# A nanobody against a haloacid dehalogenase

Our target is a haloacid dehalogenase from Alkalispirochaeta: MRGAVAIFDIDSTIMDTAPRNFRILREVAREYPVIAPAVEQLSVGDMGWNILDALETRMALPESLTRDISRFWSERFFTNHYALEDAPYQGVAEILWWIQREGGLLVYLTGRDEPGMAEGTRESFLRANLPAGEGTRFILKPDFETPDLVFKRRALEDIACLGTVWIAVENEPVNANLFARTFPDARVLLIDTITSPNPEIPDPEVIRFCRYGPD

Our starting nanobody, numbered sequentially along its chain, is: QVQLVESGGGLVQPGGSLRLSCAASGFTLSSYVMGWFRQDPGKEREFVAALSAEGDRTAYADSVKGRFTISRDNAKNTLYLQMNNPKPEDTAVYYCARAFVGRFTLSESWYTYWGQGTQVTVSS

Predicted structure:
């Protein structure tokens, strides 16, 4: 794999963010006790893209409470401290280390922002025993506000200069489609985990899968 | 019920002007980050403009900066996009959107409530 580049997204691709969301949900229940009975009926496995969706399966939410919970969540979710709650998806570590041992360059291309999350992202990888040293490159957004697709499109130009991209892995169809159009000779894989609302239809060449295998 | 209804689209000539409106119901518009996005058939949706909840921050795509202005009228609970000097490249369906996150963002992925869109066509 000398000169070969593998691109991985982080959120909902390498790292399951459900523990991060569940911790925040339990904390918000302490600040807003009216939701505590509903939260006690939920588990980390009930977390999806939006913590309000999980909560709404158990209770009705007035608009003002929805607004307050969203603000509480936003203040915590995009931080170094809460990034440490993430857990890698089963099987992903083995694949990342296999690529490293074969001499491939691992590029972690993420919509996480550098000021808010770079330290926590690296620390979470170290705690989870994921490759984070020599032979890896972390590419984060310069700020929270930058549109993800604009950022990733620019970053792919830089990544192409690092070597030949042979594989790219994403959970968001819009990003997978960008990768497939940018690197037509690469295998582009789309994992069926947590996806933002209103996803694009994956291009035909995008390969879908549900979980990381031993291969 | 959160609802966003765009209006004001139509045919406009290059160099003219058009004002899009987005009537919001089921929530207070000034409590949220709001945005305008647009999409051509067969292309990804792209960011156009955003306005912070406080109303003190705006951002624009480079392609529209200096020509388009985002604003709102809190009394009417309505968001606007003033389109001055439109170009043929501005032809698209325009969408009004409300962010889920409580932080100022231009990233489409954090906008969870969307209108049905209004067509703007710029012709010569």
């Amino acid at each position: 794999m000398r000169g070969a580049v593998a691109i991985f997204d982080i959120d909902s691709t390498i790292m399951d963010t459900a523990p991060r969301n569940f911790r925040i949900l339990r904390e918000v229940a302490r600040e807003y006790p009216v939701i505590a009975p509903a939260v006690e009926q939920l588990s980390v496995g009930d977390m999806g893209w939006n913590i309000l969706d999980a909560l709404e399966t158990r209770m009705a939410l007035p608009e003002s409470l929805t607004r307050d919970i969203s603000r509480f969540w936003s203040e915590r979710f995009f931080t170094n401290h809460y990034a440490l709650e993430d857990a890698p998806y089963q099987g992903v570590a083995e694949i990342l280390w296999w690529i490293q041992r074969e001499g491939g360059l691992l590029v972690y291309l993420t919509g996480r922002d550098e000021p808010g999350m770079a330290e926590g992202t690296r620390e979470s990888f170290l705690r989870a025993n994921l490759p984070a040293g020599e032979g890896t490159r972390f590419i984060l957004k310069p700020d929270f506000e930058t549109p993800d697709l604009v950022f990733k499109r620019r970053a792919l130009e830089d990544i192409a200069c690092l070597g030949t991209v042979w594989i790219a892995v994403e959970n968001e169809p819009v990003n997978a489609n960008l990768f497939a159009r940018t690197f037509p000779d690469a295998r582009v894989l789309l994992i069926d985990t947590i996806t933002s609302p209103n996803p694009e239809i994956p291009d035909p060449e995008v390969i879908r899968f549900c979980r990381y295998g031993p291969d | 019920q959160v609802q966003l209804v765009e209006s004001g689209g139509g045919l406009v000539q290059p160099g003219g002007s058009l004002r899009l409106s987005c009537a919001a119901s089921g929530f207070t518009l000034s409590s949220y980050v709001m945005g305008w996005f647009r999409q051509d058939p067969g292309k990804e949706r792209e960011f156009v403009a955003a306005l912070s909840a406080e109303g003190d921050r705006t951002a624009y795509a480079d392609s529209v900066k200096g020509r388009f202005t985002i604003s709102r009228d809190n009394a009417k609970n309505t968001l606007y996009l003033q389109m001055n000097n439109p170009k043929p490249e501005d032809t698209a369906v325009y969408y009004c959107a409300r962010a889920f996150v409580g932080r100022f963002t231009l990233s489409e992925s954090w906008y969870t409530y969307w209108g049905q869109g209004t067509q703007v066509t710029v012709s010569s």

Nothing here has been measured: every structure and every effect on binding is a model's prediction.

## Leu106 to Asn

We begin in the binder's CDR3 loop, swapping Leu106 for Asn. The leucine lies against the target's Glu145 and Pro147 and shares a backbone-to-backbone hydrogen bond with Glu145.

With this swap, the binder is predicted to grip the target about as well as before. Asparagine keeps those contacts, perhaps because its shape resembles leucine's and matters more here than greasiness. The starting design remains our reference, the best so far.

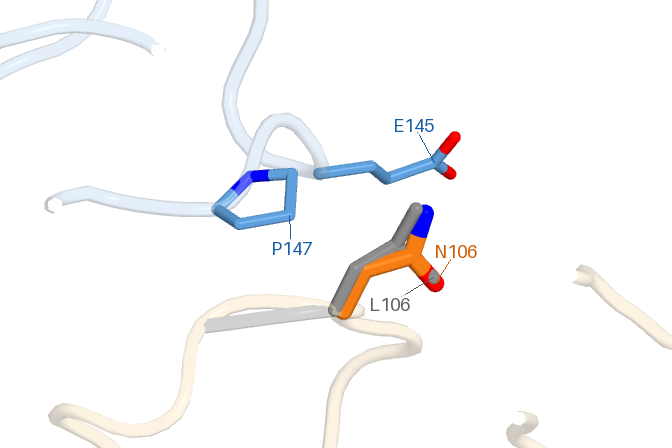
Leu106 to Asn beside Glu145 and Pro147, with the old side chain gray, the new one orange and the target's residues blue. In every panel, a dashed line is a polar contact in that particular model; the description keeps to bonds found in a majority of the models.

## Phe27 to Val

Over in CDR1, we swap Phe27, whose ring rests on the target's Glu63, for Val.

With valine in place, the target is predicted to be engaged about as well as by the reference. Valine only grazes Glu63, and the binder's Tyr32 and Leu106 lose hydrogen bonds, but its Thr28 now bonds to Glu63. These changes may offset each other. We keep Phe27.

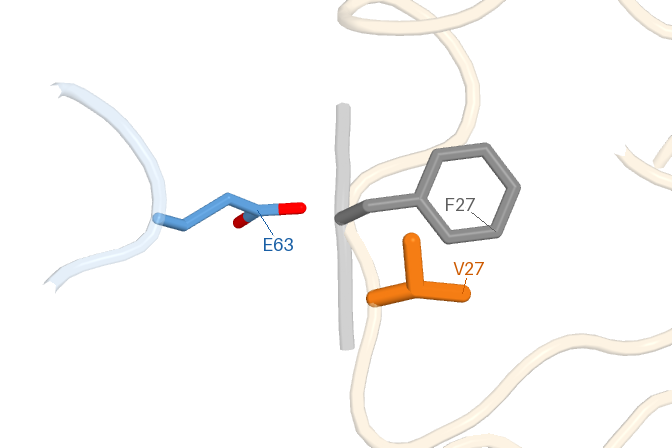
Phe27 to Val, with the target's Glu63.

## Leu106 to Tyr

Back at the binder's Leu106, against the target's Glu145 and Pro147, we examine Tyr.

Predicted binding is diminished. The variant has no reliable placement on the target, so we cannot read its contacts. Since asparagine is tolerated, the ring's bulk is a likelier problem than its polar tip. Leucine stays.

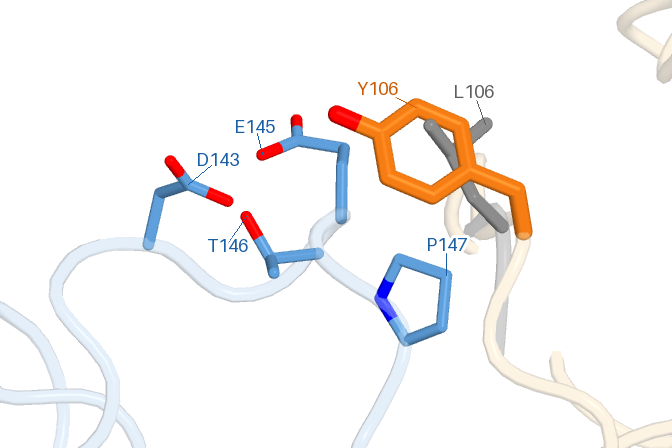
Leu106 to Tyr, with the target's Asp143, Glu145, Thr146 and Pro147.

## Arg103 to Met

Also in CDR3, Arg103 lies along the target's Ser74 and Phe144. We swap it for Met.

This variant is predicted to lower affinity. Methionine touches the same residues, and while the binder's Tyr32 loses its hydrogen bond to the target's Glu63, other contacts appear, so the contacts offer no clear explanation. Arginine's positive charge may help near the target's acidic residues. We keep it.

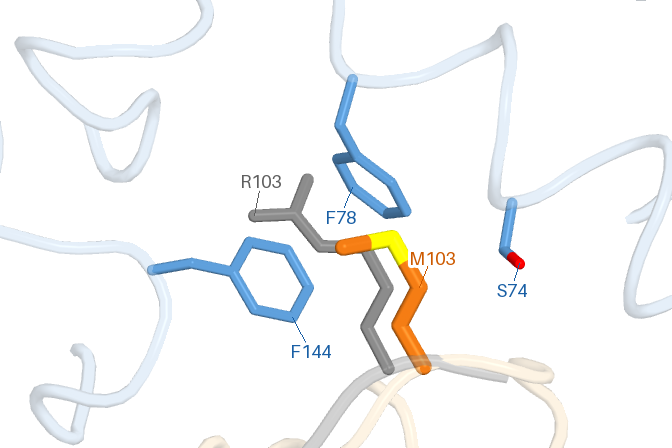
Arg103 to Met, with the target's Ser74, Phe78 and Phe144.

## Tyr32 to Lys

Now we swap Tyr32 in CDR1 for Lys. The tyrosine hydrogen-bonds to the target's Glu63 and leans on both Glu63 and Arg67.

With lysine, the binder is predicted to grip far worse, and no dependable pose emerges. You might expect lysine to pair with Glu63, but it probably brings positive charge close to Arg67 too, and it gives up the ring's flat surface. Tyrosine stays.

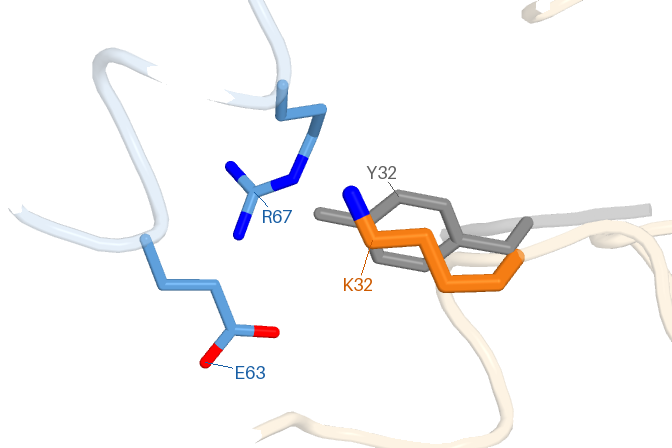
Tyr32 to Lys, with the target's Glu63 and Arg67.

## Ser109 to Gly

Ser109 in CDR3 only brushes the target's Trp49, Asp148 and Ser196. We swap it for Gly.

With glycine in place, modelled engagement roughly matches the reference. Glycine still skims Trp49 and Ser196, which suggests the serine side chain contributes little. The reference is unchanged.

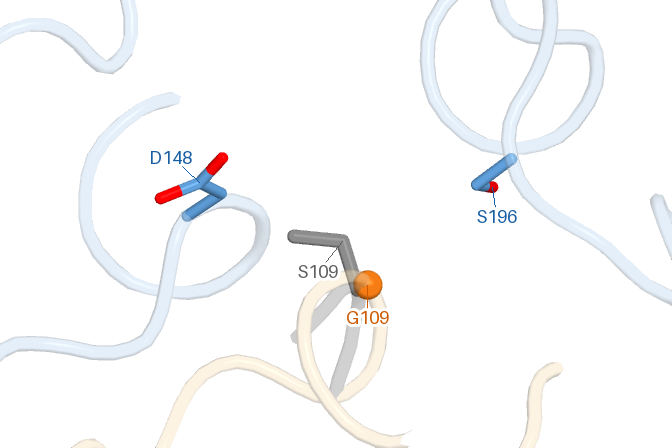
Ser109 to Gly, with the target's Asp148 and Ser196.

## Ser31 to Asp and Phe100 to Met

Here we examine two swaps together, Ser31 to Asp in CDR1 and Phe100 to Met in CDR3. The serine hardly reaches the target's Arg67, while the phenylalanine sits against the target's Trp49, Asn50, Leu52 and Trp73.

Predicted binding is enhanced, and this pair becomes the reference. Asp31 lies against Arg67 and forms a salt bridge with it. Met100 keeps Asn50 and Trp73 but lets go of Trp49 and Leu52, and the binder's Thr112 picks up the target's Pro197. The salt bridge is a tempting explanation, but neither swap is tested alone, so we cannot divide the credit.

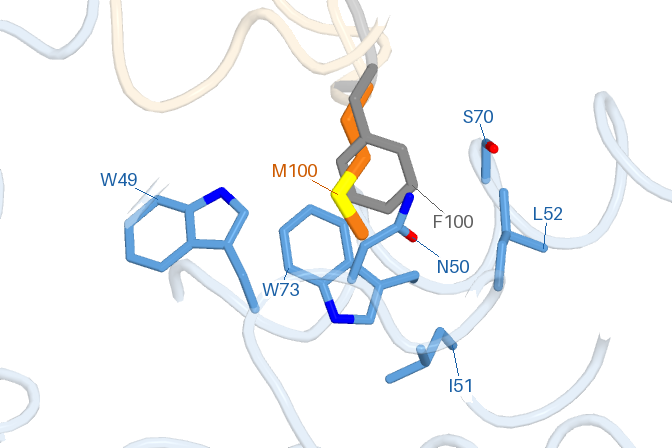
Phe100 to Met, with target residues including Trp49, Asn50, Leu52 and Trp73.

## Ser107 to Lys

Ser107 in CDR3 hydrogen-bonds to both the side chain and the backbone of the target's Asp148. We swap it for Lys.

The variant is predicted to lower affinity sharply, and its position on the target is uncertain. Its charge complements Asp148, but a long lysine probably cannot reproduce the hydroxyl's close bonds, and the target's Lys141 may repel it. We drop this swap.

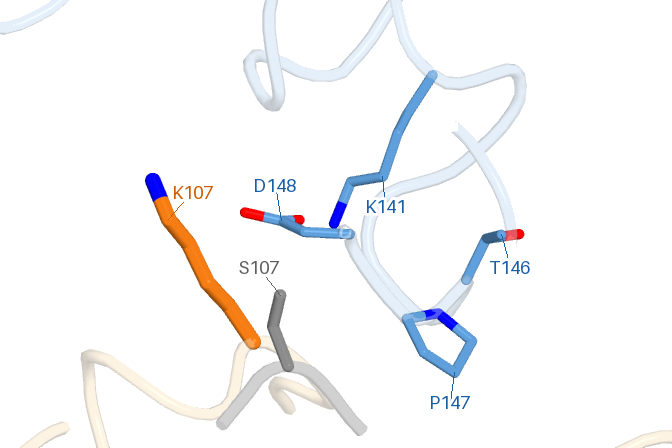
Ser107 to Lys, with the target's Lys141, Thr146, Pro147 and Asp148.

## Tyr111 to Asp

Next we swap Tyr111 in CDR3, which makes only glancing contact with the target's Pro197, for Asp.

With aspartate, the binder is predicted to grip worse. It sits differently on the target, and Asp111 makes no lasting contact. So slight a lost contact hardly explains this; perhaps the ring supports the loop's shape. Tyrosine stays.

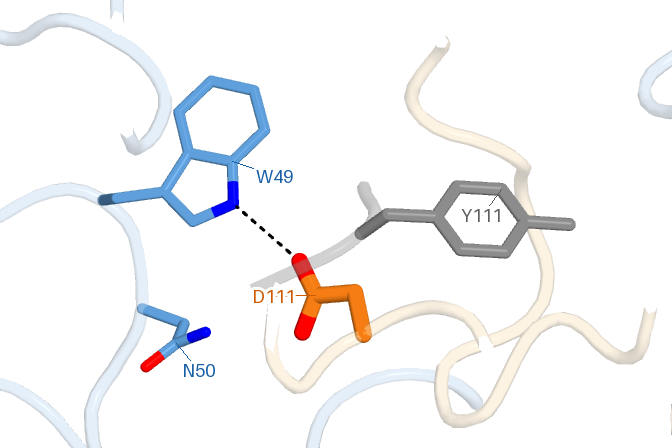
Tyr111 to Asp, with the target's Trp49 and Asn50.

## Leu106 to Ile

We return to the binder's Leu106, with its backbone bond to the target's Glu145 and its contact with Pro147, and try Ile.

With isoleucine in place, the target is predicted to be engaged far worse than by the reference, with no trustworthy pose. Leucine and asparagine both branch one carbon farther out than isoleucine does. Branching right beside the backbone may hinder the bond to Glu145. We keep leucine.

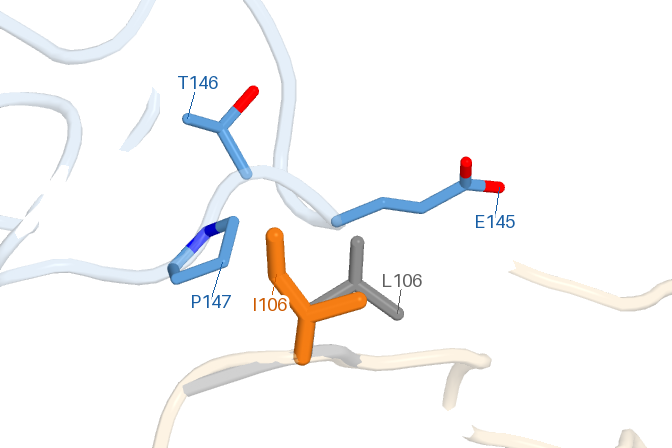
Leu106 to Ile, laid onto the reference's pose, with the target's Glu145, Thr146 and Pro147.

## Met100 to Trp and Phe104 to Lys

Here we examine Met100 to Trp with Phe104 to Lys, both in CDR3. The methionine touches the target's Asn50 and Trp73, and the phenylalanine covers its Glu145.

Predicted binding is greatly diminished, and the binder finds no convincing placement. Tryptophan may overfill its site, or lysine may be a poor substitute for the ring; we cannot separate the two. Neither is kept.

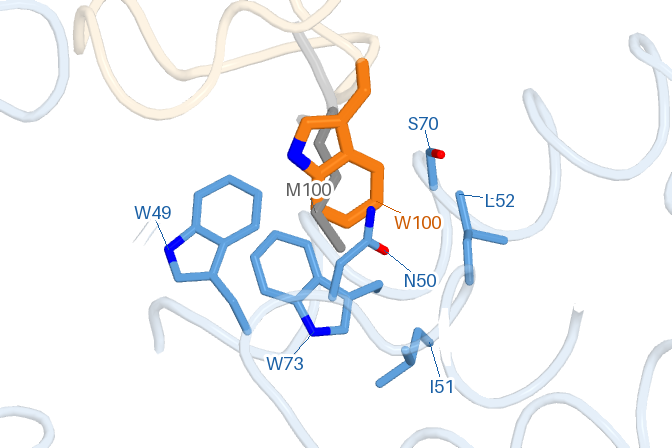
Met100 to Trp, with target residues including Trp49, Asn50, Leu52 and Trp73.

## Arg103 to His and Phe104 to Val

In the reference, Arg103 rests on the target's Phe144 and Phe104 on its Glu145. We swap them for His and Val, respectively.

This variant is predicted to lower affinity severely, and its pose is unresolved. Both side chains are shorter and may no longer reach their partners, though either swap could be responsible. The reference stands.

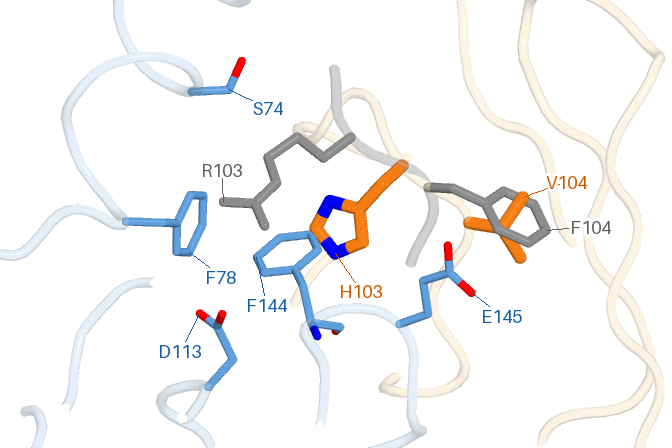
Arg103 to His and Phe104 to Val, laid onto the reference's pose, with target residues including Phe144 and Glu145.

## Ser107 to Thr

We come back to the binder's Ser107, hydrogen-bonded to the target's Asp148, and swap it for Thr.

With threonine, the binder is predicted to grip better, and this becomes the reference. Thr107 keeps the bonds to Asp148, nestles against it, and adds hydrogen bonds to the target's Lys141 and the backbone of Thr146, although the binder's Val101 loses touch with the target's Phe144. Unlike lysine, threonine retains a short hydroxyl, and its methyl may hold that group in a useful orientation.

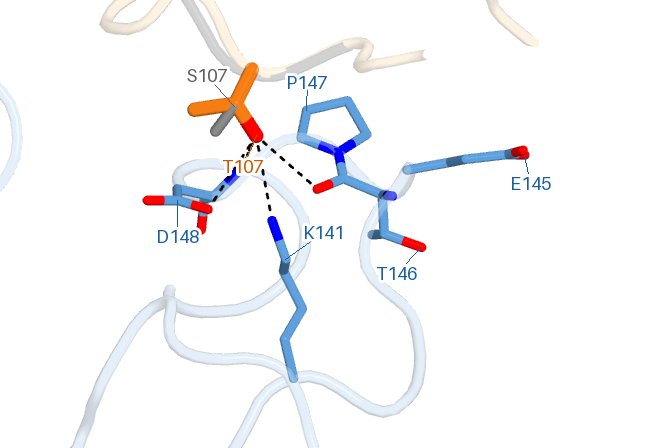
Ser107 to Thr, with target residues including Lys141, Thr146 and Asp148.

## Gly102 to Ala

Gly102 in CDR3 hydrogen-bonds through its backbone to the target's Ser74. We swap it for Ala.

With alanine in place, the target is predicted to be engaged better than by the reference, so we carry it forward. The bond survives, and alanine now meets the target's Arg71. The binder's Met100 and Val101 regain the target's Trp49 and Phe144, respectively, and its Tyr113 bonds to Asn50, while framework Arg45 loses bonds to the target's Asn198 and Glu200. The methyl probably fills a small gap and may steady the loop.

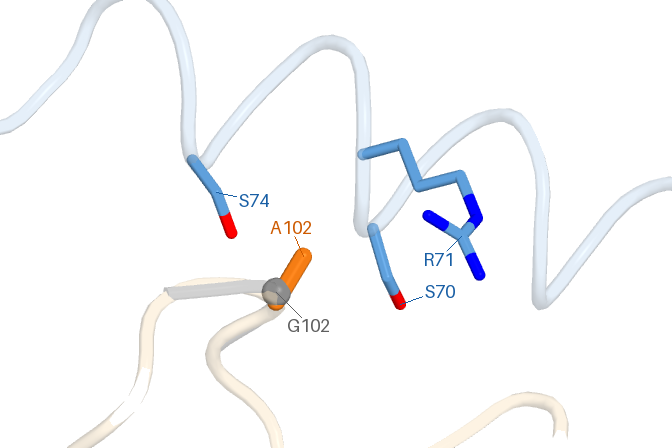
Gly102 to Ala, with the target's Ser70, Arg71 and Ser74.

## Trp110 to Val

Here we examine Trp110 to Val in CDR3. The tryptophan lies among the target's Trp49, Trp73, Phe77 and Phe78.

Predicted binding is greatly diminished. Valine reaches only Trp49. The binder's Val101 also loses the target's Trp73, and its Thr107 and Ser109 lose hydrogen bonds, despite some new contacts nearby. A small side chain probably leaves this aromatic cluster unfilled. Tryptophan stays.

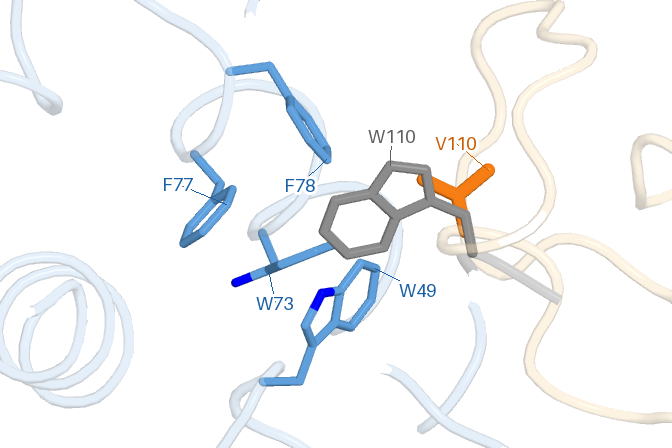
Trp110 to Val, with the target's Trp49, Trp73, Phe77 and Phe78.

## What this target wants

The best design carries Ser31 to Asp, Phe100 to Met, Gly102 to Ala and Ser107 to Thr. It is predicted to bind far better than the start, with a confidently modelled interface.

Its sequence is: QVQLVESGGGLVQPGGSLRLSCAASGFTLSDYVMGWFRQDPGKEREFVAALSAEGDRTAYADSVKGRFTISRDNAKNTLYLQMNNPKPEDTAVYYCARAMVARFTLTESWYTYWGQGTQVTVSS

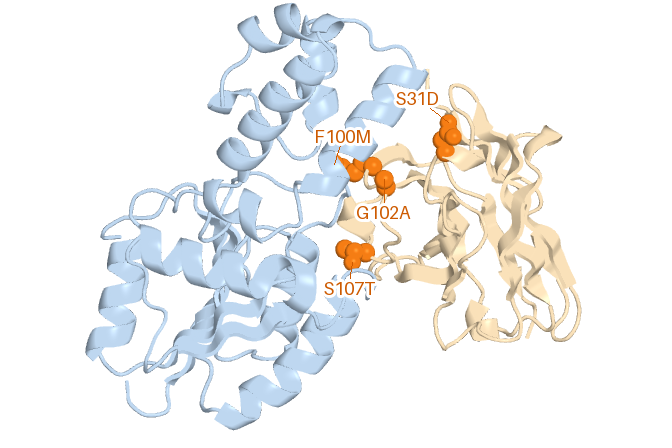
The final complex, with the target pale blue, the binder pale orange and the side chains changed from the start as orange spheres.

The predictions favor an interface carried mainly by CDR3. They favor a large aromatic at binder position 110, filling the target's cluster of Trp49, Trp73, Phe77 and Phe78, with Met100 and Val101 alongside. Position 102 suits a small methyl by the target's Arg71, and 107 a short hydroxyl, preferably threonine, by its Asp148 and Lys141. Along the target's Phe144 to Pro147, they favor keeping Arg103 and Phe104, with leucine or asparagine at 106.

In CDR1, they favor Tyr32 against the target's Glu63 and Arg67, and Asp31 facing Arg67, though Asp31 and Met100 are supported only as a pair. Positions 27 and 109 tolerate the smaller residues tried.

The predictions argue against lysine at 32 or 107, isoleucine or tyrosine at 106, methionine at 103, valine at 110, aspartate at 111, and both paired swaps that replace Phe104. An opposite charge nearby is not enough: the side chain apparently has to fit as well.